# Mutations at the interface between a minibinder and KaiB 1

The target was the KaiB 1 protein from Pseudomonas.

Target sequence: MEICELRLYVSGNTTRSTRAIQNLRSLCDSEMAGAYTLEVIDIYQNPGAARDAQIIAVPTLMKLKPLPTRLLIGDLSDTATLRSALGIE

Starting minibinder sequence: SEEDDDDELDKKLEKKGSILIDEDNEKLSDEVIKAILKRIKKNIKRYKKLLKVIIKILKKRYKNNKKFKKILKKYKKPSKELAEALIEALN

Predicted complex (target, then binder):
């Protein structure tokens, strides 16, 4: 059984970052019930990680596994787009 | 100028909320692609992989377009000049 591996790059003090975290956790908790891992990276605390992943805007969600890798930019408020990025529909 | 270019992607994100960057995303507008390219242009080495994804999207979208074919023939490598040419072609 494969765990969905997610990484969310944020700047920790913006409204968009807070919304992205809330929206992502809400969807994953309701649709993926413990079948996911989430690493939240604050780009100001770890700028090397953002550079290595080529983050061009924040917030950015990366779905690392299962493949293919997906990249979703924004506050993750478009639930249909978020479901698509995560492979739920 | 350059400061305006940086703000453009943030403004698009405020309007759209979420943008999926996937080579099969037909809903990714040329206006958003242009905003991404403007930010990529400022640091080509950092965003080389992302630029390649954008090129794949544009190749698919404009595969029979003379202007885009010329640009991709002329500029074989990720570069500031390639990004500039693509931005101009999207105007």
């Amino acid at each position: 059984m494969e765990i969905c591996e997610l990484r969310l790059y944020v700047s920790g003090n913006t409204t968009r970052s807070t919304r992205a975290i809330q929206n992502l956790r809400s969807l994953c908790d309701s649709e993926m019930a413990g079948a996911y891992t989430l690493e939240v990276i604050d780009i100001y605390q770890n700028p090397g990680a953002a550079r290595d992943a080529q983050i061009i805007a924040v917030p950015t969600l990366m779905k690392l596994k299962p493949l293919p890798t997906r990249l979703l930019i924004g506050d993750l408020s478009d639930t249909a787009t978020l479901r698509s990025a995560l492979g739920i529909e | 100028s350059e400061e305006d270019d940086d703000d453009e992607l943030d403004k698009k994100l405020e309007k759209k909320g979420s943008i999926l960057i996937d080579e099969d995303n037909e809903k990714l507008s040329d206006e958003v692609i242009k905003a991404i390219l403007k930010r990529i242009k400022k640091n080509i080495k950092r965003y080389k992989k992302l630029l390649k994804v954008i090129i794949k999207i544009l190749k698919k979208r404009y595969k029979n377009n003379k202007k885009f074919k010329k640009i991709l023939k002329k500029y074989k490598k990720p570069s500031k000049e390639l990004a500039e040419a693509l931005i101009e072609a999207l105007n």

All structures and binding effects described here were predicted by computation, and none was measured.

## The target loop from Q54 to I56

The first variant changed K to I at position 49, in the binder's third helix, where the lysine lay against target Q54 and hydrogen-bonded to it through the backbone. Predicted affinity fell below that of the starting design, which remained the template, the best design so far. No reliable binding mode emerged, perhaps because a branched hydrophobic side chain suited this polar neighbour poorly.

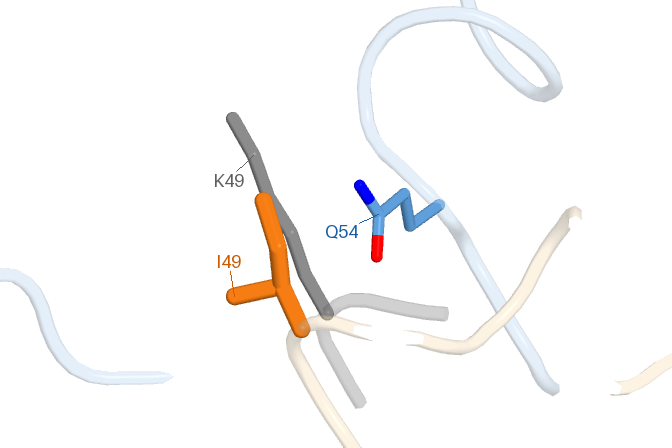
K to I at position 49 beside target Q54, with the old side chain gray, the new one orange and the target blue. These views use one predicted model apiece and draw its polar contacts as dashes; the text goes by what most predictions agree on, which may be fewer bonds.

The next mutation was I to K at position 40, a second-helix residue that grazed target I56. The change hurt predicted binding. Binder K40 and I36 now rested on target I56, but binder R39 no longer did, and binder R46 lost its hydrogen bond to the target I55 backbone. A charge beside this hydrophobic patch may have unsettled both arginines.

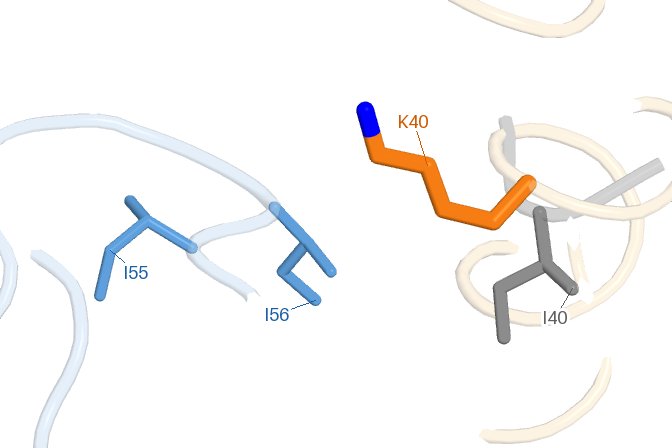
I to K at position 40, with target I55 and I56.

## The paired strands and their flanks

One variant combined L to I at position 13, E to M at position 14 and L to K at position 20. The original residues touched target I73, R16 (faintly) and A85, respectively. By the model's reckoning, it was a weaker binder than the template. Those contacts survived, and new ones included binder K20 meeting target L72 and hydrogen-bonding to target S84, so the contacts did not explain the decline.

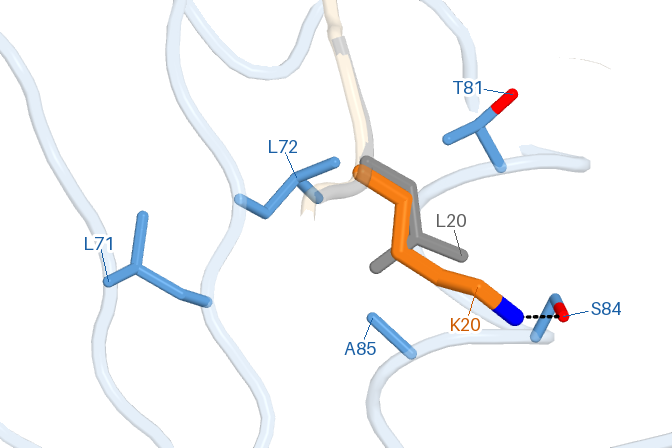
L to K at position 20, with target L72, S84 and A85.

Another joined G to Y at position 17, S to K at position 18 and K to N at position 48. Binder G17 had shared a backbone hydrogen bond with target D75, binder S18 had bonded to the backbone of target L76 and S77, and binder K48 had brushed target Q54. With these mutations, the modelled interaction was far weaker than the template's. The binder could not be placed reliably, possibly because positions 17 and 18 lacked room for large side chains.

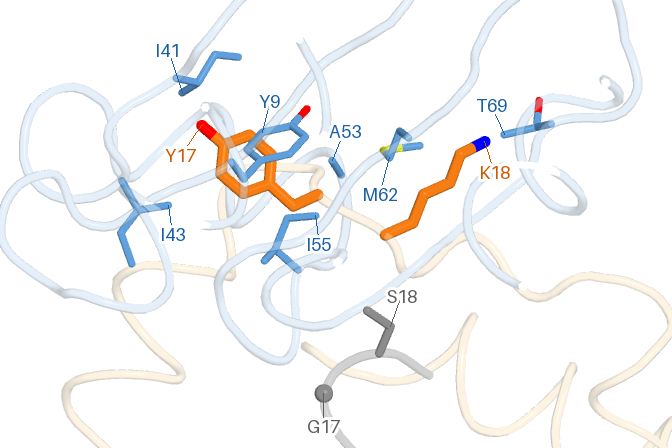
G to Y at position 17 and S to K at position 18, overlaid on the template's pose, with target residues including A53, I55 and M62.

G to N at position 17 was then tried with R to K at position 39 and L to F at position 50. The glycine had bonded to target D75, while the arginine and leucine both contacted target I56. According to the structural model, binding decreased greatly. No dependable complex was obtained, and the loss could not be assigned to any one mutation.

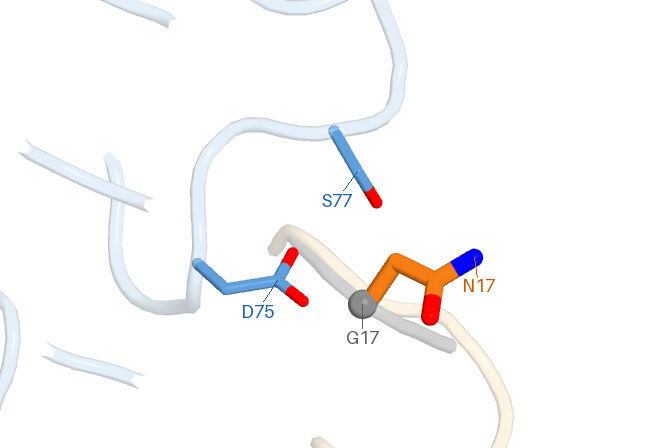
G to N at position 17, with target D75 and S77.

S to I at position 18, made alone, replaced the serine that lay against target L72 and bonded to target L76 and S77. Predicted affinity dropped far below the template's. The binding mode became uncertain, plausibly because isoleucine added bulk and offered no hydroxyl to the target's backbone.

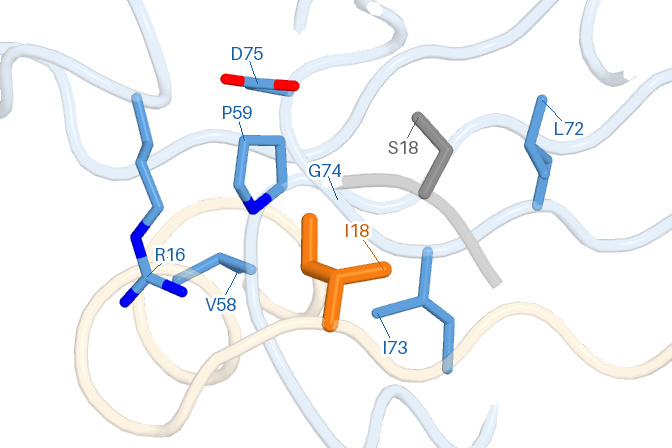
S to I at position 18, overlaid on the template's pose, with target L72, I73, G74 and D75.

L to F at position 13 altered a first-helix residue resting on target I73. The change severely hurt predicted binding. The model found no convincing placement, and the rigid ring may have fitted poorly in the space that leucine occupied.

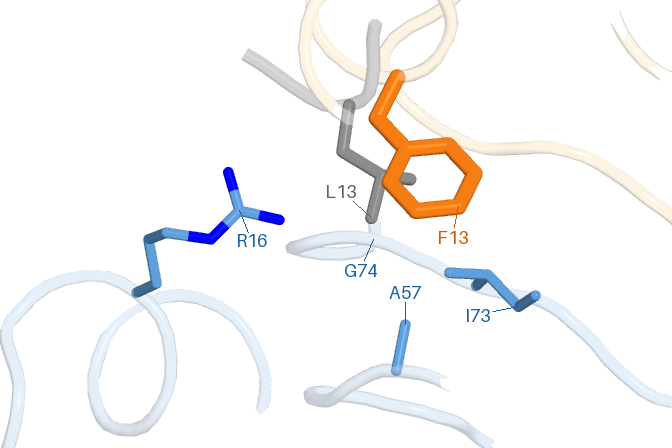
L to F at position 13, with target R16, A57, I73 and G74.

I to A at position 21 shortened a residue that paired with the backbone of target L71 and nestled against target L71 and I73. The model judged this variant a far weaker binder than the template. Its position on the target was unresolved, suggesting that backbone pairing needed support from a substantial hydrophobic side chain.

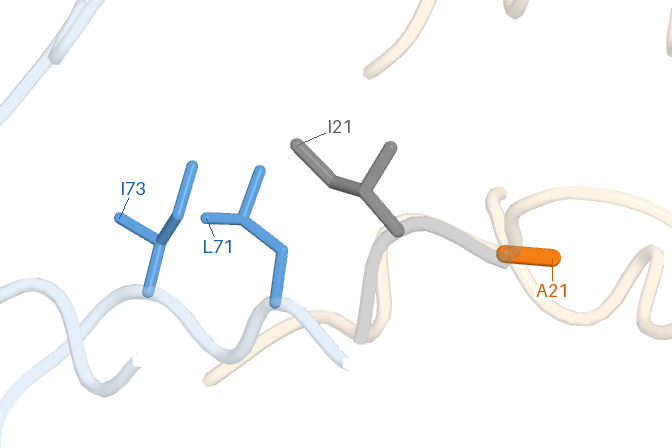
I to A at position 21, overlaid on the template's pose, with target L71 and I73.

The following variant carried E to K at position 14, I to W at position 19 and V to L at position 53. The glutamate had skimmed target R16, the isoleucine had paired with the target I73 backbone, and the valine had no lasting target contact. The computed interaction was stronger than the template's, and this variant became the template. Binder W19 kept the backbone bond and also leaned on target I73, while positions 14 and 53 gained no contacts. Binder L13 left target I73, and binder R46 lost its bond to target I55. The broad indole ring covering a hydrophobic residue was a plausible cause of the gain, although no variant isolated it.

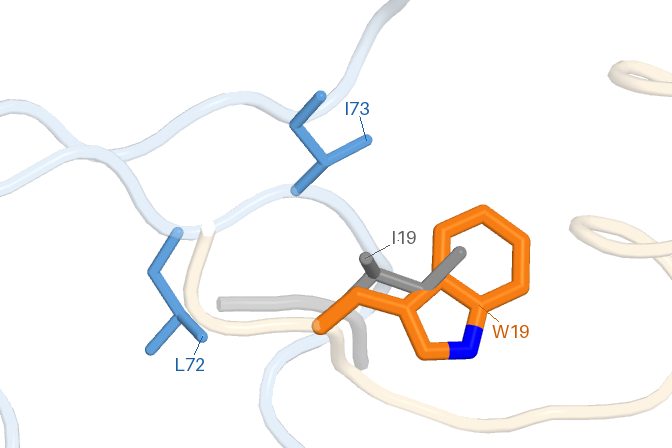
I to W at position 19, with target L72 and I73.

## The target arginines R70 and R16

D to E at position 22 lengthened an acidic residue that, in the new template, only just reached target R70. According to the structural model, binding was essentially unaffected, and the mutation was not kept. The glutamate formed a salt bridge with target R70, whose benefit may have been offset by the cost of ordering a longer side chain.

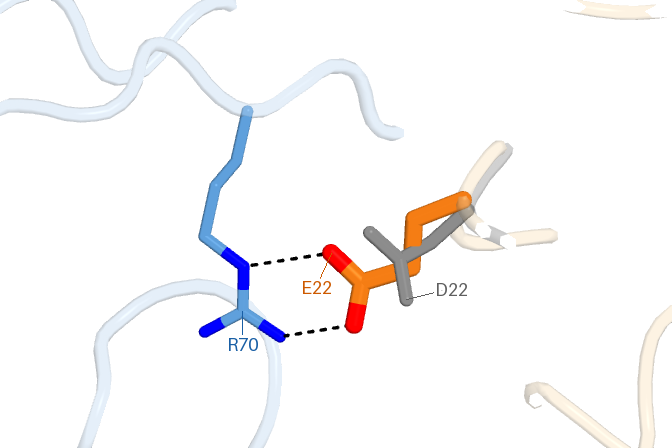
D to E at position 22, with target R70.

D to E at position 10 made the same substitution in the first helix, where the aspartate had marginal contact with target R16. Predicted affinity improved greatly, and this variant became the template. Binder E10 formed a salt bridge with target R16, and binder S18 settled against target L76. The extra methylene probably brought the carboxylate within reach of the arginine.

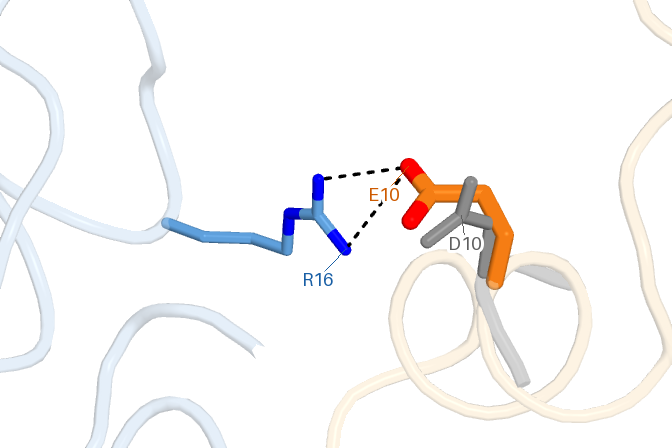
D to E at position 10, with target R16.

## The binder's loop, strand and adjoining helices

K to E at position 16, G to H at position 17 and S to V at position 18 were introduced together. The lysine had lain against target R19 despite their like charges, the glycine had bonded to target D75, and the serine to target L76 and S77. The combination badly hurt predicted binding. No trustworthy arrangement emerged, and losing the flexible glycine and the serine hydroxyl may have outweighed any charge attraction.

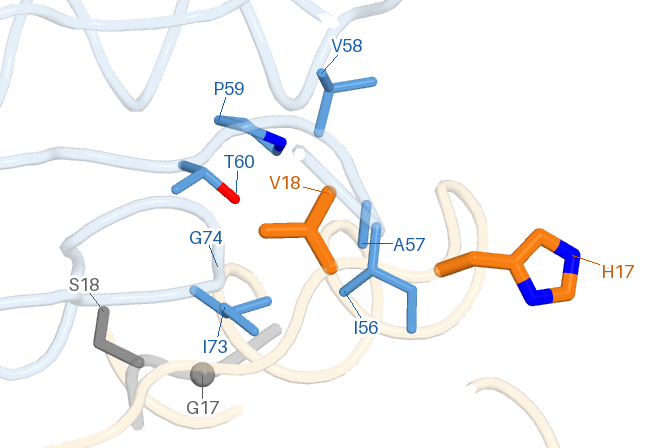
S to V at position 18 and G to H at position 17, overlaid on the template's pose, with target residues including V58, I73 and G74.

K to I at position 16, on its own, removed the positive charge next to target R19. By the model's reckoning, this was a far weaker binder than the template. The isoleucine made no persistent target contact, binder L13 shifted from target R16 to target I73, and binder S18 lost its hydrogen bonds to target L76 and S77. The lysine may therefore have helped position the loop, whatever its electrostatic cost.

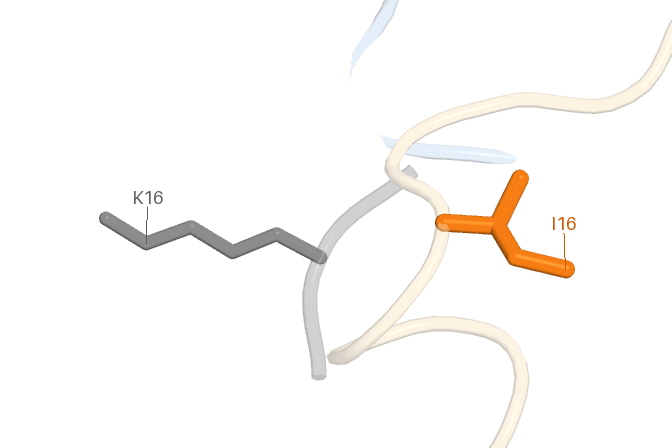
K to I at position 16, with the template overlaid on the variant's pose.

L to F at position 20 enlarged a strand residue seated among target R70, L72 and A85. Carrying it, the binder formed a far weaker predicted interaction than the template did. The ring still met target R70 and A85 but not target L72, while binder L13 and S18 lost their packing against target R16 and L76, respectively. The site seemed to suit leucine's shape better than a flat ring.

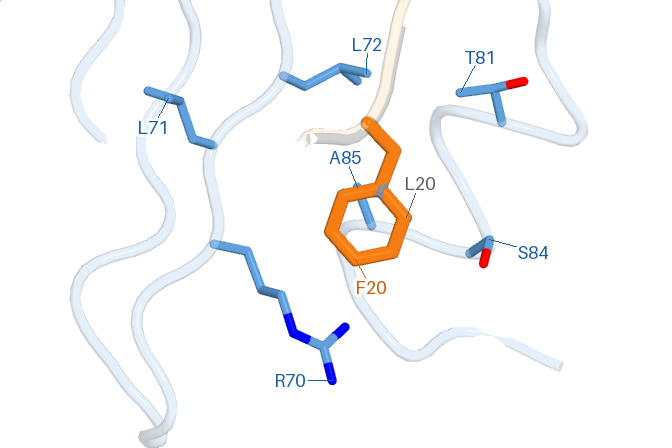
L to F at position 20, with target R70, L72 and A85.

In the third helix, R to L at position 46 accompanied Y to P at position 47 and L to A at position 50. The arginine had contacted target R51, the tyrosine target Q54 and I56, and the leucine target I56. Modelled binding decreased sharply. Positions 47 and 50 kept their partners, but binder L46 merely brushed target Q54, and binder K49 and S18 lost hydrogen bonds to target Q54 and S77, respectively. Smaller side chains and proline's backbone constraints could both have contributed.

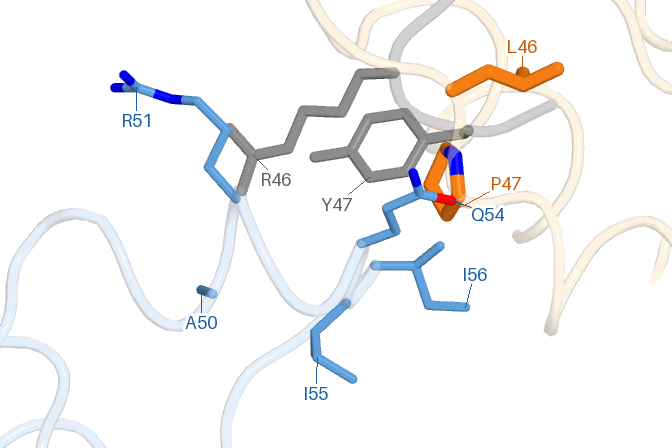
Y to P at position 47 and R to L at position 46, with target R51, Q54 and I56.

L to M at position 13, K to I at position 16 and K to M at position 48 replaced residues touching target R16, R19 and, lightly, Q54. Predicted affinity was greatly diminished relative to the template. The contacts could not be resolved, although the position 16 mutation had been damaging alone and may have sufficed here.

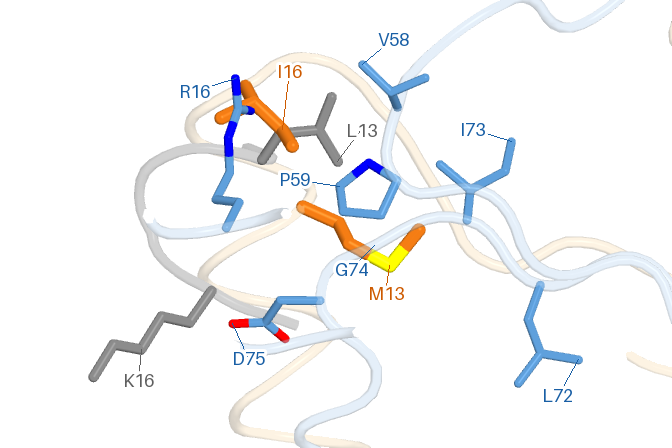
L to M at position 13 and K to I at position 16, overlaid on the template's pose, with target residues including R16, I73 and D75.

## The interface as a whole

The best design carried D to E at position 10, E to K at position 14, I to W at position 19 and V to L at position 53. It was predicted to bind far better than the starting design, with a confidently modelled interface.

Final sequence: SEEDDDDELEKKLKKKGSWLIDEDNEKLSDEVIKAILKRIKKNIKRYKKLLKLIIKILKKRYKNNKKFKKILKKYKKPSKELAEALIEALN

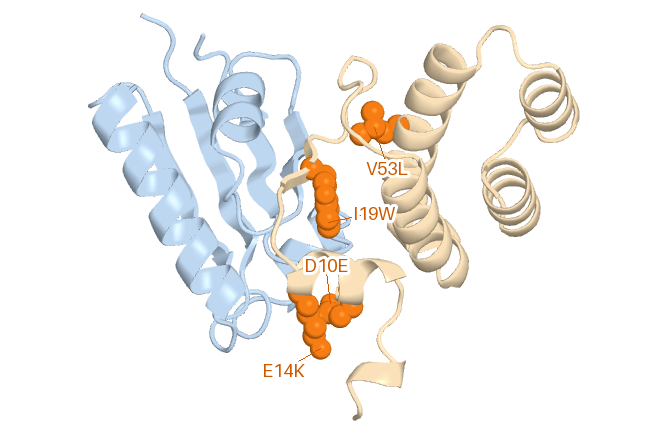
The final complex, with the target pale blue, the binder pale orange and the mutated side chains as orange spheres.

The predictions favored a binder whose backbone paired with target L71, I73 and D75, using glycine at position 17, a small hydrogen-bonding serine at 18, and hydrophobic tryptophan, leucine and isoleucine at 19 to 21. Nearby, they favored an acid at position 10 long enough to reach target R16, leucine at 13 and lysine at 16, while either acid served at 22. Binder R39, I40, R46, Y47, K49 and L50 covered target R51, Q54 and I56 and were best left unchanged among the variants tried.

The predictions disfavored phenylalanine at position 13 or 20, isoleucine at 16, 18 or 49, alanine at 21 and lysine at 40. The preferences for glycine at 17 and tryptophan at 19 were less certain, as were those at 39, 46, 47 and 50, because these positions were changed only alongside others.